# Fitting a nanobody around a phenylalanine

A phenylalanine on a helix near the end of the target sits surrounded by nanobody side chains. The target is a DUF3791 domain-containing protein from Bacillota. Every structure and outcome here is a model's prediction, plausible but never measured.

Target sequence: MMTANPILLQKKYARVIECFAKQQGLSLDEALGLFYHSEVYQLMRDGVSDMHCMSDLYLVEELRLEYTEKFLKNCQ

Starting nanobody: QVQLQESGGGLVQAGGSLRLSCAASGFTSSIYMTGWYRQAPGKEREFVAAITRYGGTNYADSVKGRFTISRDNAKNTVYLQMNSLKPEDTAVYYCAAAVTVGGRFEQYWGQGTQVTVSS

Here is the predicted structure of the unmutated complex.
């Protein structure tokens, strides 16, 4: 079981945020807010299903899917 | 404070085409996604199509291959090109936009435009 180094985990958050921002045409502030309010972040923070061990690109895609699904399902 | 104004609805024969427009005003730089929903009489509102700021698209299975969503960033306008229209496409079509306000996801709605497809 890989033990998360706090500095490495923070660097991973930064890479995911920057990649998400670039992919989606968001400012870093917008991407930062979306990431830290996401379920993806909560799963990474809490170590659920080893989510923090997934690749940066996998996590960026999960983040994109999370917000896409929120839009699609918010019919009201 | 994002305002959405739909246009382009109307009456059209089955097999025909319409193009809907959704013009956004206000804090449009905060818009992350824009899309279309529709509601037929007696039915729940359903998702039709969406486009992200970067151009990624999503479609409901019932409209894939017939409808195309696109955007014109210079006009802050999103279009829904509806081809091969069927009577079951008859509905009020609503534009919706998801915005990032203070890192939070919020959704705004237009007033709707009627599309009626006659047989």
């Amino acid at each position: 079981m890989m033990t998360a180094n706090p500095i490495l985990l923070q660097k991973k958050y930064a890479r995911v945020i920057e990649c998400f921002a670039k992919q989606q045409g968001l400012s870093l502030d917008e991407a930062l807010g979306l990431f830290y309010h996401s379920e993806v972040y909560q799963l990474m923070r809490d170590g659920v299903s080893d989510m923090h061990c997934m690749s940066d690109l996998y996590l960026v895609e999960e983040l994109r899917l999370e917000y896409t699904e929120k839009f699609l399902k918010n019919c009201q | 404070q994002v305002q959405l104004q739909e246009s382009g609805g109307g009456l059209v024969q089955a097999g025909g085409s319409l193009r809907l427009s959704c013009a956004a005003s206000g804090f449009t730089s905060s818009i992350y996604m824009t899309g279309w929903y529709r509601q037929a009489p007696g039915k729940e509102r359903e998702f039709v199509a969406a486009i992200t700021r970067y151009g990624g698209t999503n479609y409901a299975d019932s409209v894939k291959g017939r409808f195309t969503i696109s955007r014109d960033n210079a006009k802050n306008t999103v279009y829904l090109q509806m081809n091969s229209l069927k009577p079951e496409d008859t509905a009020v079509y609503y534009c919706a936009a998801a915005v990032t306000v203070g890192g939070r996801f919020e959704q705004y709605w237009g007033q709707g435009t009627q599309v009626t497809v006659s047989s």

That phenylalanine is the target's Phe71, and the binder initially meets it with Met33, Tyr37, Ala50, Ala96, Ala98, Phe105 and Gln107. The binder's three CDR loops also reach a second stretch of the target, from Gln24 to His37. Each design makes substitutions in the template, meaning the best binder so far, and is compared with it.

## 1. Gly103→Phe

Would ordering Gly103→Phe give me a better binder than I have now? No, the prediction is a worse one. In the template, this CDR3 glycine makes a backbone hydrogen bond to the target's His37. With phenylalanine there, the model cannot place the binder reliably. The loop may need glycine's flexibility or small size to approach the helix, and Gly103 stays.

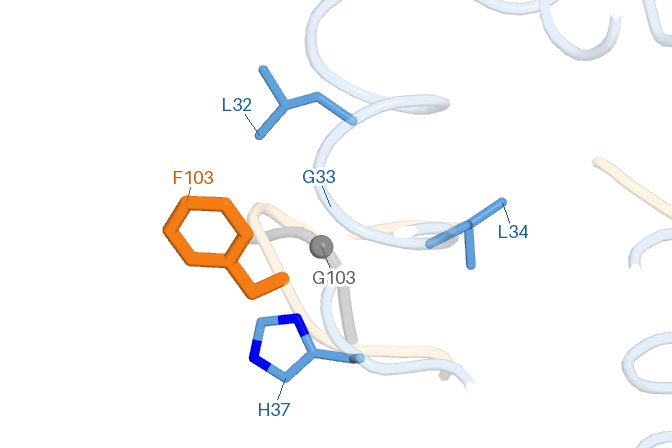
Gly103→Phe, with the old side chain in gray, the new one in orange, and target residues including Leu34 and His37 in blue. Dashes in these pictures mark polar contacts in a single prediction; a bond that most other predictions lack is treated as absent in the text.

## 2. Thr34→Ser + Arg53→Gly

Is there any binding penalty from Thr34→Ser + Arg53→Gly? None; the model predicts a bonus, and this becomes the template. Binder position 34 only grazes the target's Phe71 with either residue. In CDR2, Arg53 gives up a salt bridge to target Glu30 and a hydrogen bond to the backbone of target Gly25.

The binder's Tyr32 and Thr100 lose hydrogen bonds too, but its Ser30 now bonds to Glu30. A salt bridge can evidently be spared here, although neither substitution can be credited alone.

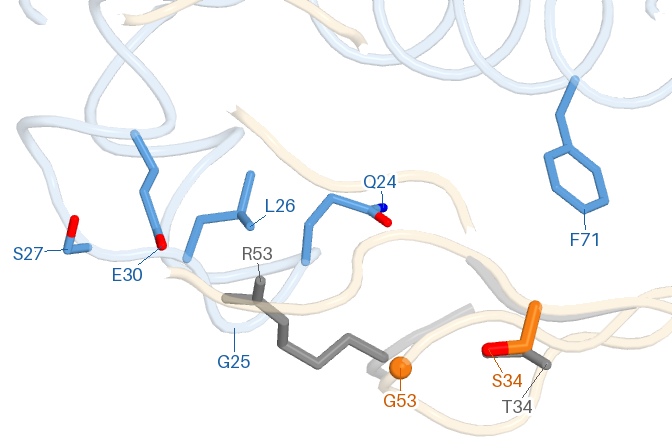
Thr34→Ser + Arg53→Gly, with target residues Gly25, Glu30 and Phe71.

## 3. Thr52→Phe

What does Thr52→Phe do to the strength of the complex? It strengthens it in the model, so Phe52 is carried forward. Threonine at this CDR2 position has no lasting contact, whereas the larger ring reaches the target's Thr68. The binder's Met33 and Tyr54 also gain contact with target Tyr67 and Arg64, respectively, while its Tyr32 and Tyr37 lose some packing. Fuller coverage of this helix probably outweighs those losses.

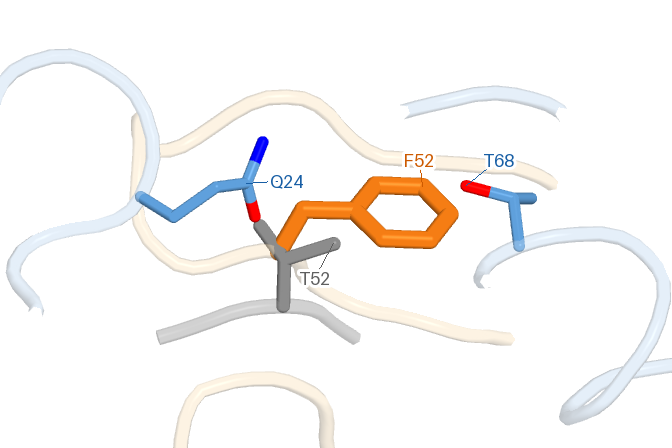
Thr52→Phe, with the target's Gln24 and Thr68.

## 4. Gly53→Asn + Tyr54→His

Would Gly53→Asn + Tyr54→His get me a better binder? No, it is predicted to be far worse. Both new CDR2 residues hydrogen-bond to the target's Gln24. However, Tyr54's packing against target Gln23 and Arg64 disappears, and the binder's Tyr32 leaves target Leu34. Surface hydrogen bonds compete with water, so they may be poor payment for lost packing.

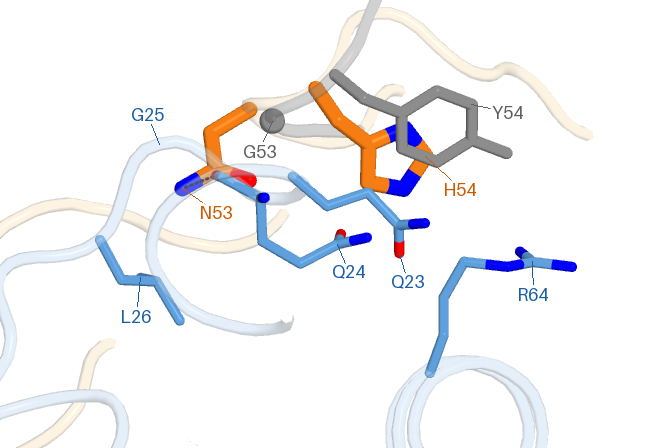
Gly53→Asn + Tyr54→His, with target residues Gln23, Gln24 and Arg64.

## 5. Gly35→Tyr + Thr100→Arg

Does Gly35→Tyr + Thr100→Arg carry a binding penalty? Yes, a large predicted one. In the template, Gly35 just brushes the target's Phe71 and Thr100 rests on its Leu34. The variant yields no trustworthy arrangement to inspect. Tyrosine could crowd the space by Phe71, and arginine brings charge to a greasy contact, but the two effects cannot be separated.

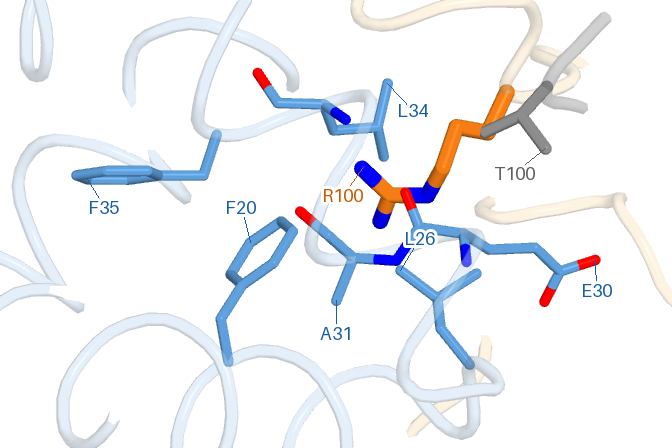
Thr100→Arg, laid onto the template's pose, with target residues Leu26, Glu30 and Leu34.

## 6. Gly53→His

How does Gly53→His affect the strength of the complex? It weakens the modelled complex. Glycine lies lightly against the target's Gln23 and Gln24, while histidine leans on its Gly25. That added contact does not explain the decline. One possibility is that CDR2 prefers a backbone shape that glycine adopts more easily.

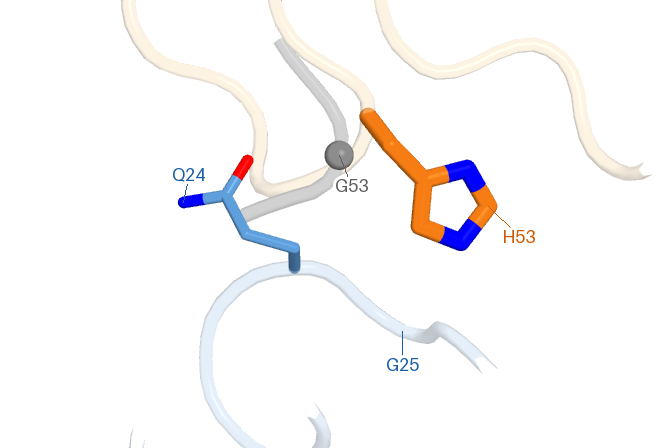
Gly53→His beside the target's Gln24 and Gly25.

## 7. Tyr54→Arg

If I order Tyr54→Arg, do I get a better binder? No, expect a worse one. Tyrosine lies against the target's Gln23 and Arg64, whereas arginine offers only a backbone-to-backbone hydrogen bond with target Gln24. The binder's Phe52 picks up contacts, but its Ser30, Met33 and Gln107 each give one up. An aromatic ring plausibly suits Arg64 better than another positive charge does.

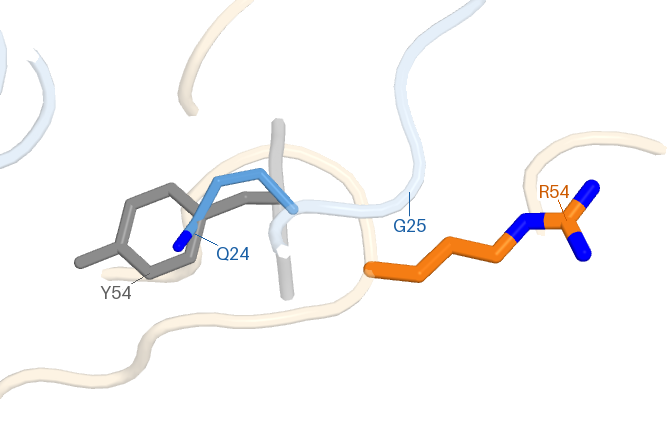
Tyr54→Arg near target Gln24 and Gly25, with the old binder laid onto the new pose.

## 8. Ala98→Ile + Gln107→Met

Is there a binding cost to Ala98→Ile + Gln107→Met? Yes, the computed cost is steep. Both original CDR3 residues touch the target's Phe71, and Gln107 also hydrogen-bonds to its Asn74. The model finds no convincing fit for the variant. Isoleucine may be too bulky beside the ring, or methionine may fail to replace glutamine's polar contacts.

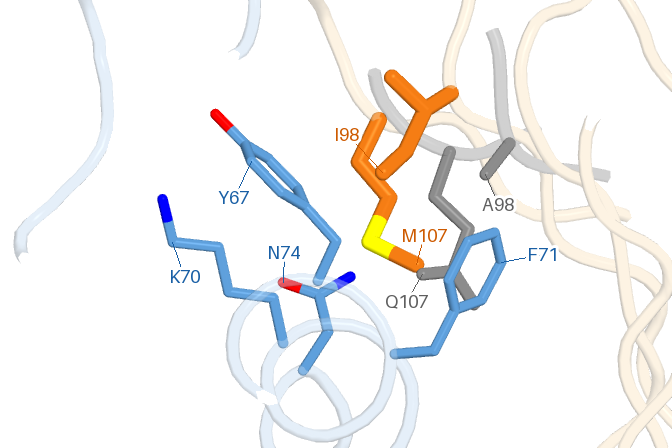
Ala98→Ile + Gln107→Met, with target residues Tyr67, Phe71 and Asn74.

## 9. Ser29→Ala + Arg104→Ile

What happens to the complex with Ser29→Ala + Arg104→Ile? It is predicted to weaken sharply. Ser29 has only a glancing contact with target Glu30 to lose. Arg104 both lies against the target's His37 and hydrogen-bonds to it, while isoleucine hardly reaches it. The binder's Gly103 loses its bond to His37 as well, and its Ser30 loses a backbone bond to Glu30. Releasing the histidine is a likely cause, though Ala29 could contribute.

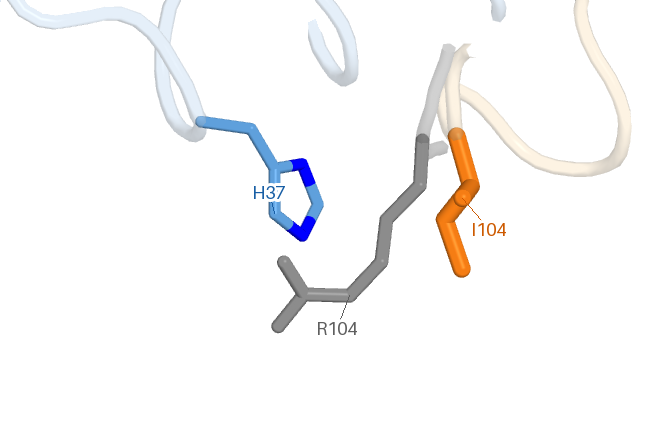
Arg104→Ile next to the target's His37.

## 10. Phe52→Thr + Ala96→Pro

Would Phe52→Thr + Ala96→Pro be a better binder to order? No, the model rates it worse. Proline keeps Ala96's contact with the target's Phe71 and adds one with Cys75, but the binder's Tyr37 loses its hydrogen bond to the Phe71 backbone. Restoring Thr52 removes the contact with target Thr68. Undoing design 3 could explain the decline by itself, so proline's own effect remains open.

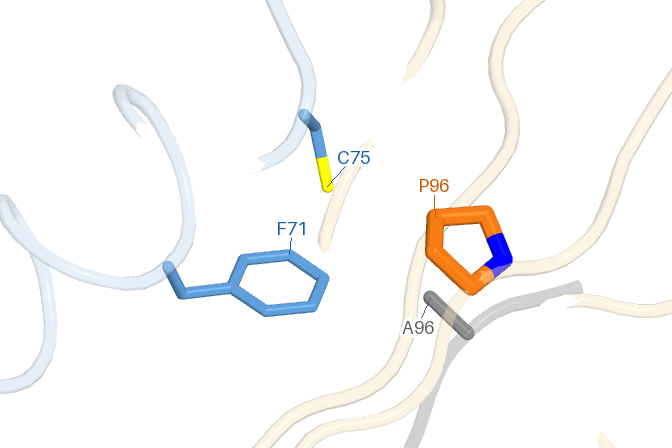
Ala96→Pro, with the target's Phe71 and Cys75.

## 11. Thr100→Ile + Gln107→Thr

Does binding suffer from Thr100→Ile + Gln107→Thr? No, it is predicted to improve, and both substitutions join the template. Where Thr100 touches only the target's Leu34, isoleucine spreads across Leu26, Glu30 and Leu34, a sensible match for a patch with two leucines. Thr107 keeps a hydrogen bond to target Asn74 but sheds glutamine's other contacts.

Elsewhere, the binder's Tyr32 regains its bond to target Gln24, while Ser30 lets go of Glu30. For now, the gain belongs to the pair.

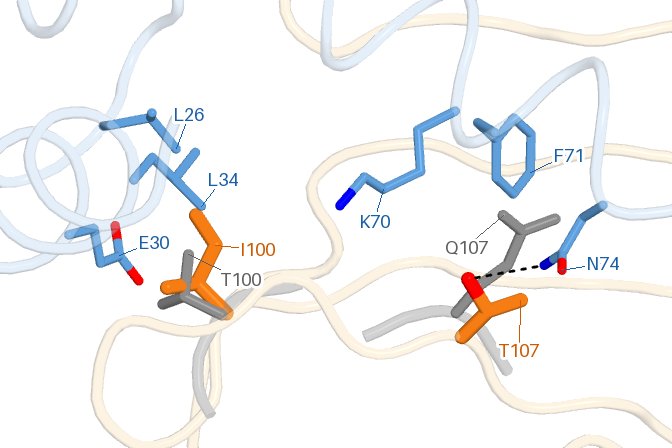
Thr100→Ile + Gln107→Thr, with target residues Leu26, Glu30, Leu34 and Asn74.

## 12. Ala96→Trp

What does Ala96→Trp do to binding strength? It cuts the predicted strength severely. Alanine's methyl group sits directly against the target's Phe71, and with tryptophan the model no longer settles on a binding arrangement. Most likely the target's ring already fills this space, leaving no room for a large side chain.

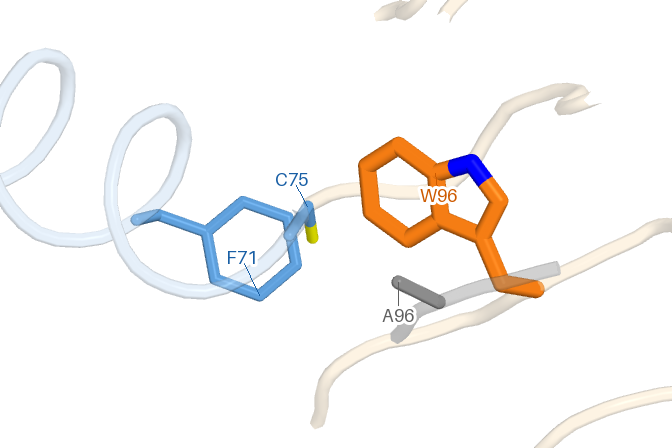
Ala96→Trp beside target residues Phe71 and Cys75.

## 13. Tyr32→Gln + Asn58→Met

Would ordering Tyr32→Gln + Asn58→Met improve on my current binder? No, it is expected to be much worse. Tyr32 in CDR1 hydrogen-bonds to the target's Gln24 and nestles against Gln24, Leu26 and Leu34. Glutamine retains only the Leu26 contact. Met58 makes firmer contact with target Leu72 than asparagine does, but the binder's Ala50, Arg104 and Phe105 all lose interactions. The missing ring is the natural suspect, although its removal is not tested alone.

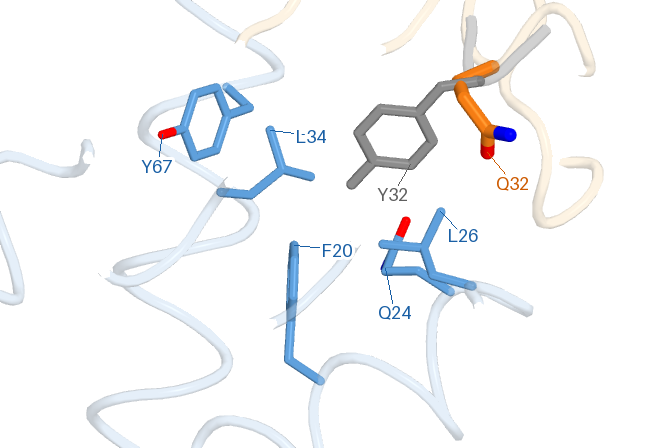
Tyr32→Gln among target residues Gln24, Leu26 and Leu34.

## 14. Tyr32→Thr + Ile100→Leu

Any binding penalty from Tyr32→Thr + Ile100→Leu? Yes, a heavy one in the model. Of tyrosine's partners on the target, threonine keeps only Leu34. Leu100 meets target Gly33 and His37 instead of the patch that isoleucine covers. The whole binder shifts, forming some new contacts but taking Phe52 off target Thr68 and breaking Gly103's bond to His37. Tyr32 and Ile100 may together hold the binder in register.

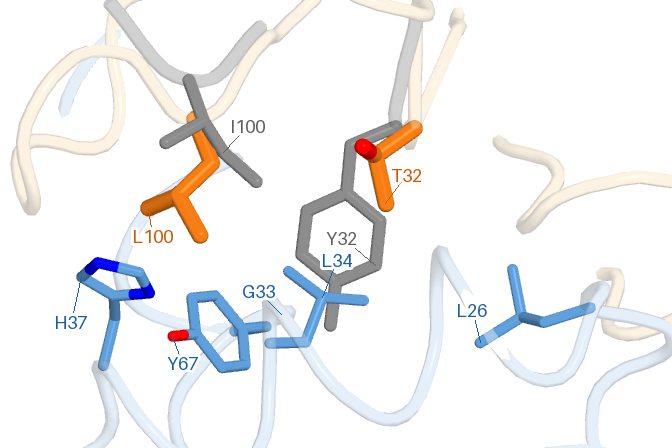
Tyr32→Thr + Ile100→Leu near target Leu26, Leu34 and His37, with the old binder laid onto the new pose.

## 15. Met33→Asn

How does Met33→Asn change the strength of the complex? The predicted complex gets stronger, and Asn33 enters the template. Methionine rests against the target's Tyr67 and Phe71. Asparagine still touches Phe71, and its amide hydrogen-bonds to the Tyr67 backbone. Around it, the binder's Tyr32, Thr107 and Trp109 gain contacts while Tyr37, Phe47 and Ala50 lose some. The shorter, polar side chain seems to let the helix settle more favorably.

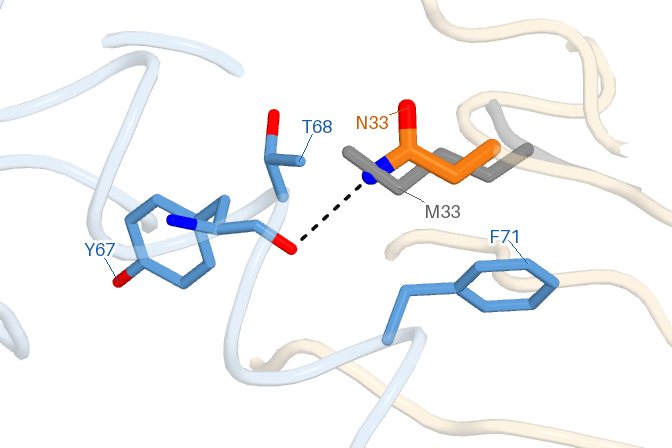
Met33→Asn, with the target's Tyr67, Thr68 and Phe71.

## 16. Ile100→Thr

Would I get a better binder by ordering Ile100→Thr? No, a worse one is predicted. Both side chains touch the target's Glu30 and Leu34, and the binder's Ser30 even recovers a backbone hydrogen bond to Glu30, so the contacts alone do not explain it. Isoleucine probably buries the leucine better. This single reversal suggests that Ile100 contributes to the gain in design 11.

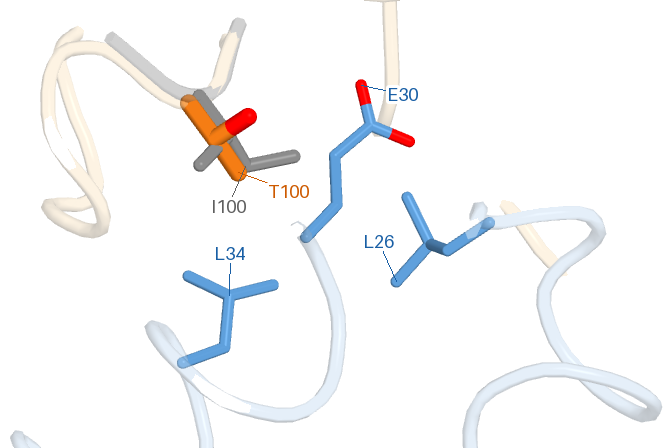
Ile100→Thr, with target residues Leu26, Glu30 and Leu34.

## 17. Gly53→Thr

Does Gly53→Thr come at a cost to binding? Yes, the predicted penalty is large. Like glycine, threonine only skims the target's Gln24, and the main changes appear nearby. The binder's Tyr54 gains contact with Gln24 while Tyr32 loses its packing there, and Asn33 loses its bond to the target's Tyr67 backbone. As with histidine, adding a side chain may distort a turn that suits glycine.

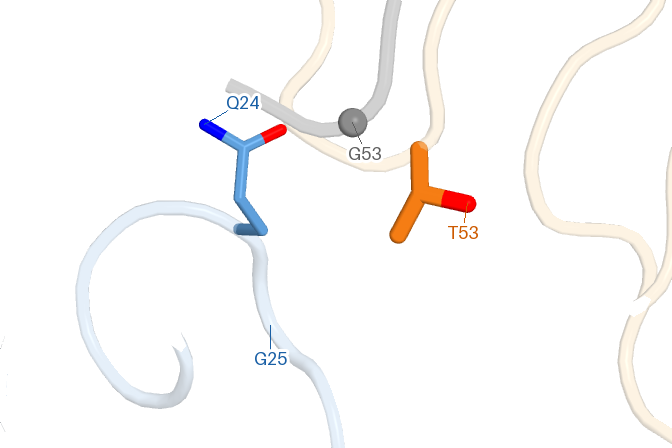
Gly53→Thr beside the target's Gln24 and Gly25.

## What this target wants

The best binder overall is design 15, which combines Met33→Asn + Thr34→Ser + Thr52→Phe + Arg53→Gly + Thr100→Ile + Gln107→Thr. It is predicted to be far better than the starting nanobody, and the model is confident in its interface.

Final sequence: QVQLQESGGGLVQAGGSLRLSCAASGFTSSIYNSGWYRQAPGKEREFVAAIFGYGGTNYADSVKGRFTISRDNAKNTVYLQMNSLKPEDTAVYYCAAAVIVGGRFETYWGQGTQVTVSS

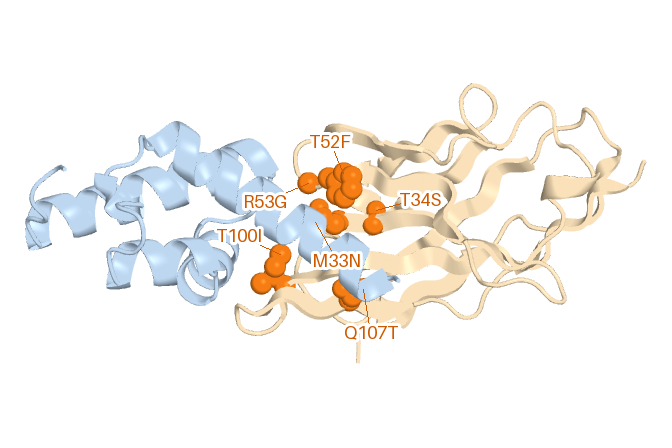
The whole final complex, with the target in pale blue, the binder in pale orange and the side chains that differ from the start as orange spheres.

The predictions favor a binder that cradles the target's Phe71 without crowding it. That means small residues at binder positions 96 and 98, with Phe105 alongside. Asparagine at 33 touches the ring while bonding to the helix backbone, and a polar residue at 107 reaches target Asn74. Aromatic side chains at binder positions 52 and 54 extend the coverage to target Thr68, Leu72 and Arg64.

On the second stretch, the predictions favor binder Tyr32 and a hydrophobic Ile100 over the target's Leu26 and Leu34 patch, with Gly103 and Arg104 holding target His37. Several of these preferences rest on paired substitutions, and Phe105 is never varied.

The clearest things to avoid, according to the model, are a side chain at binder position 53, bulk at 96 or 103, and arginine at 54. Extra hydrogen bonds deserve caution too when they come at the expense of aromatic or hydrophobic packing.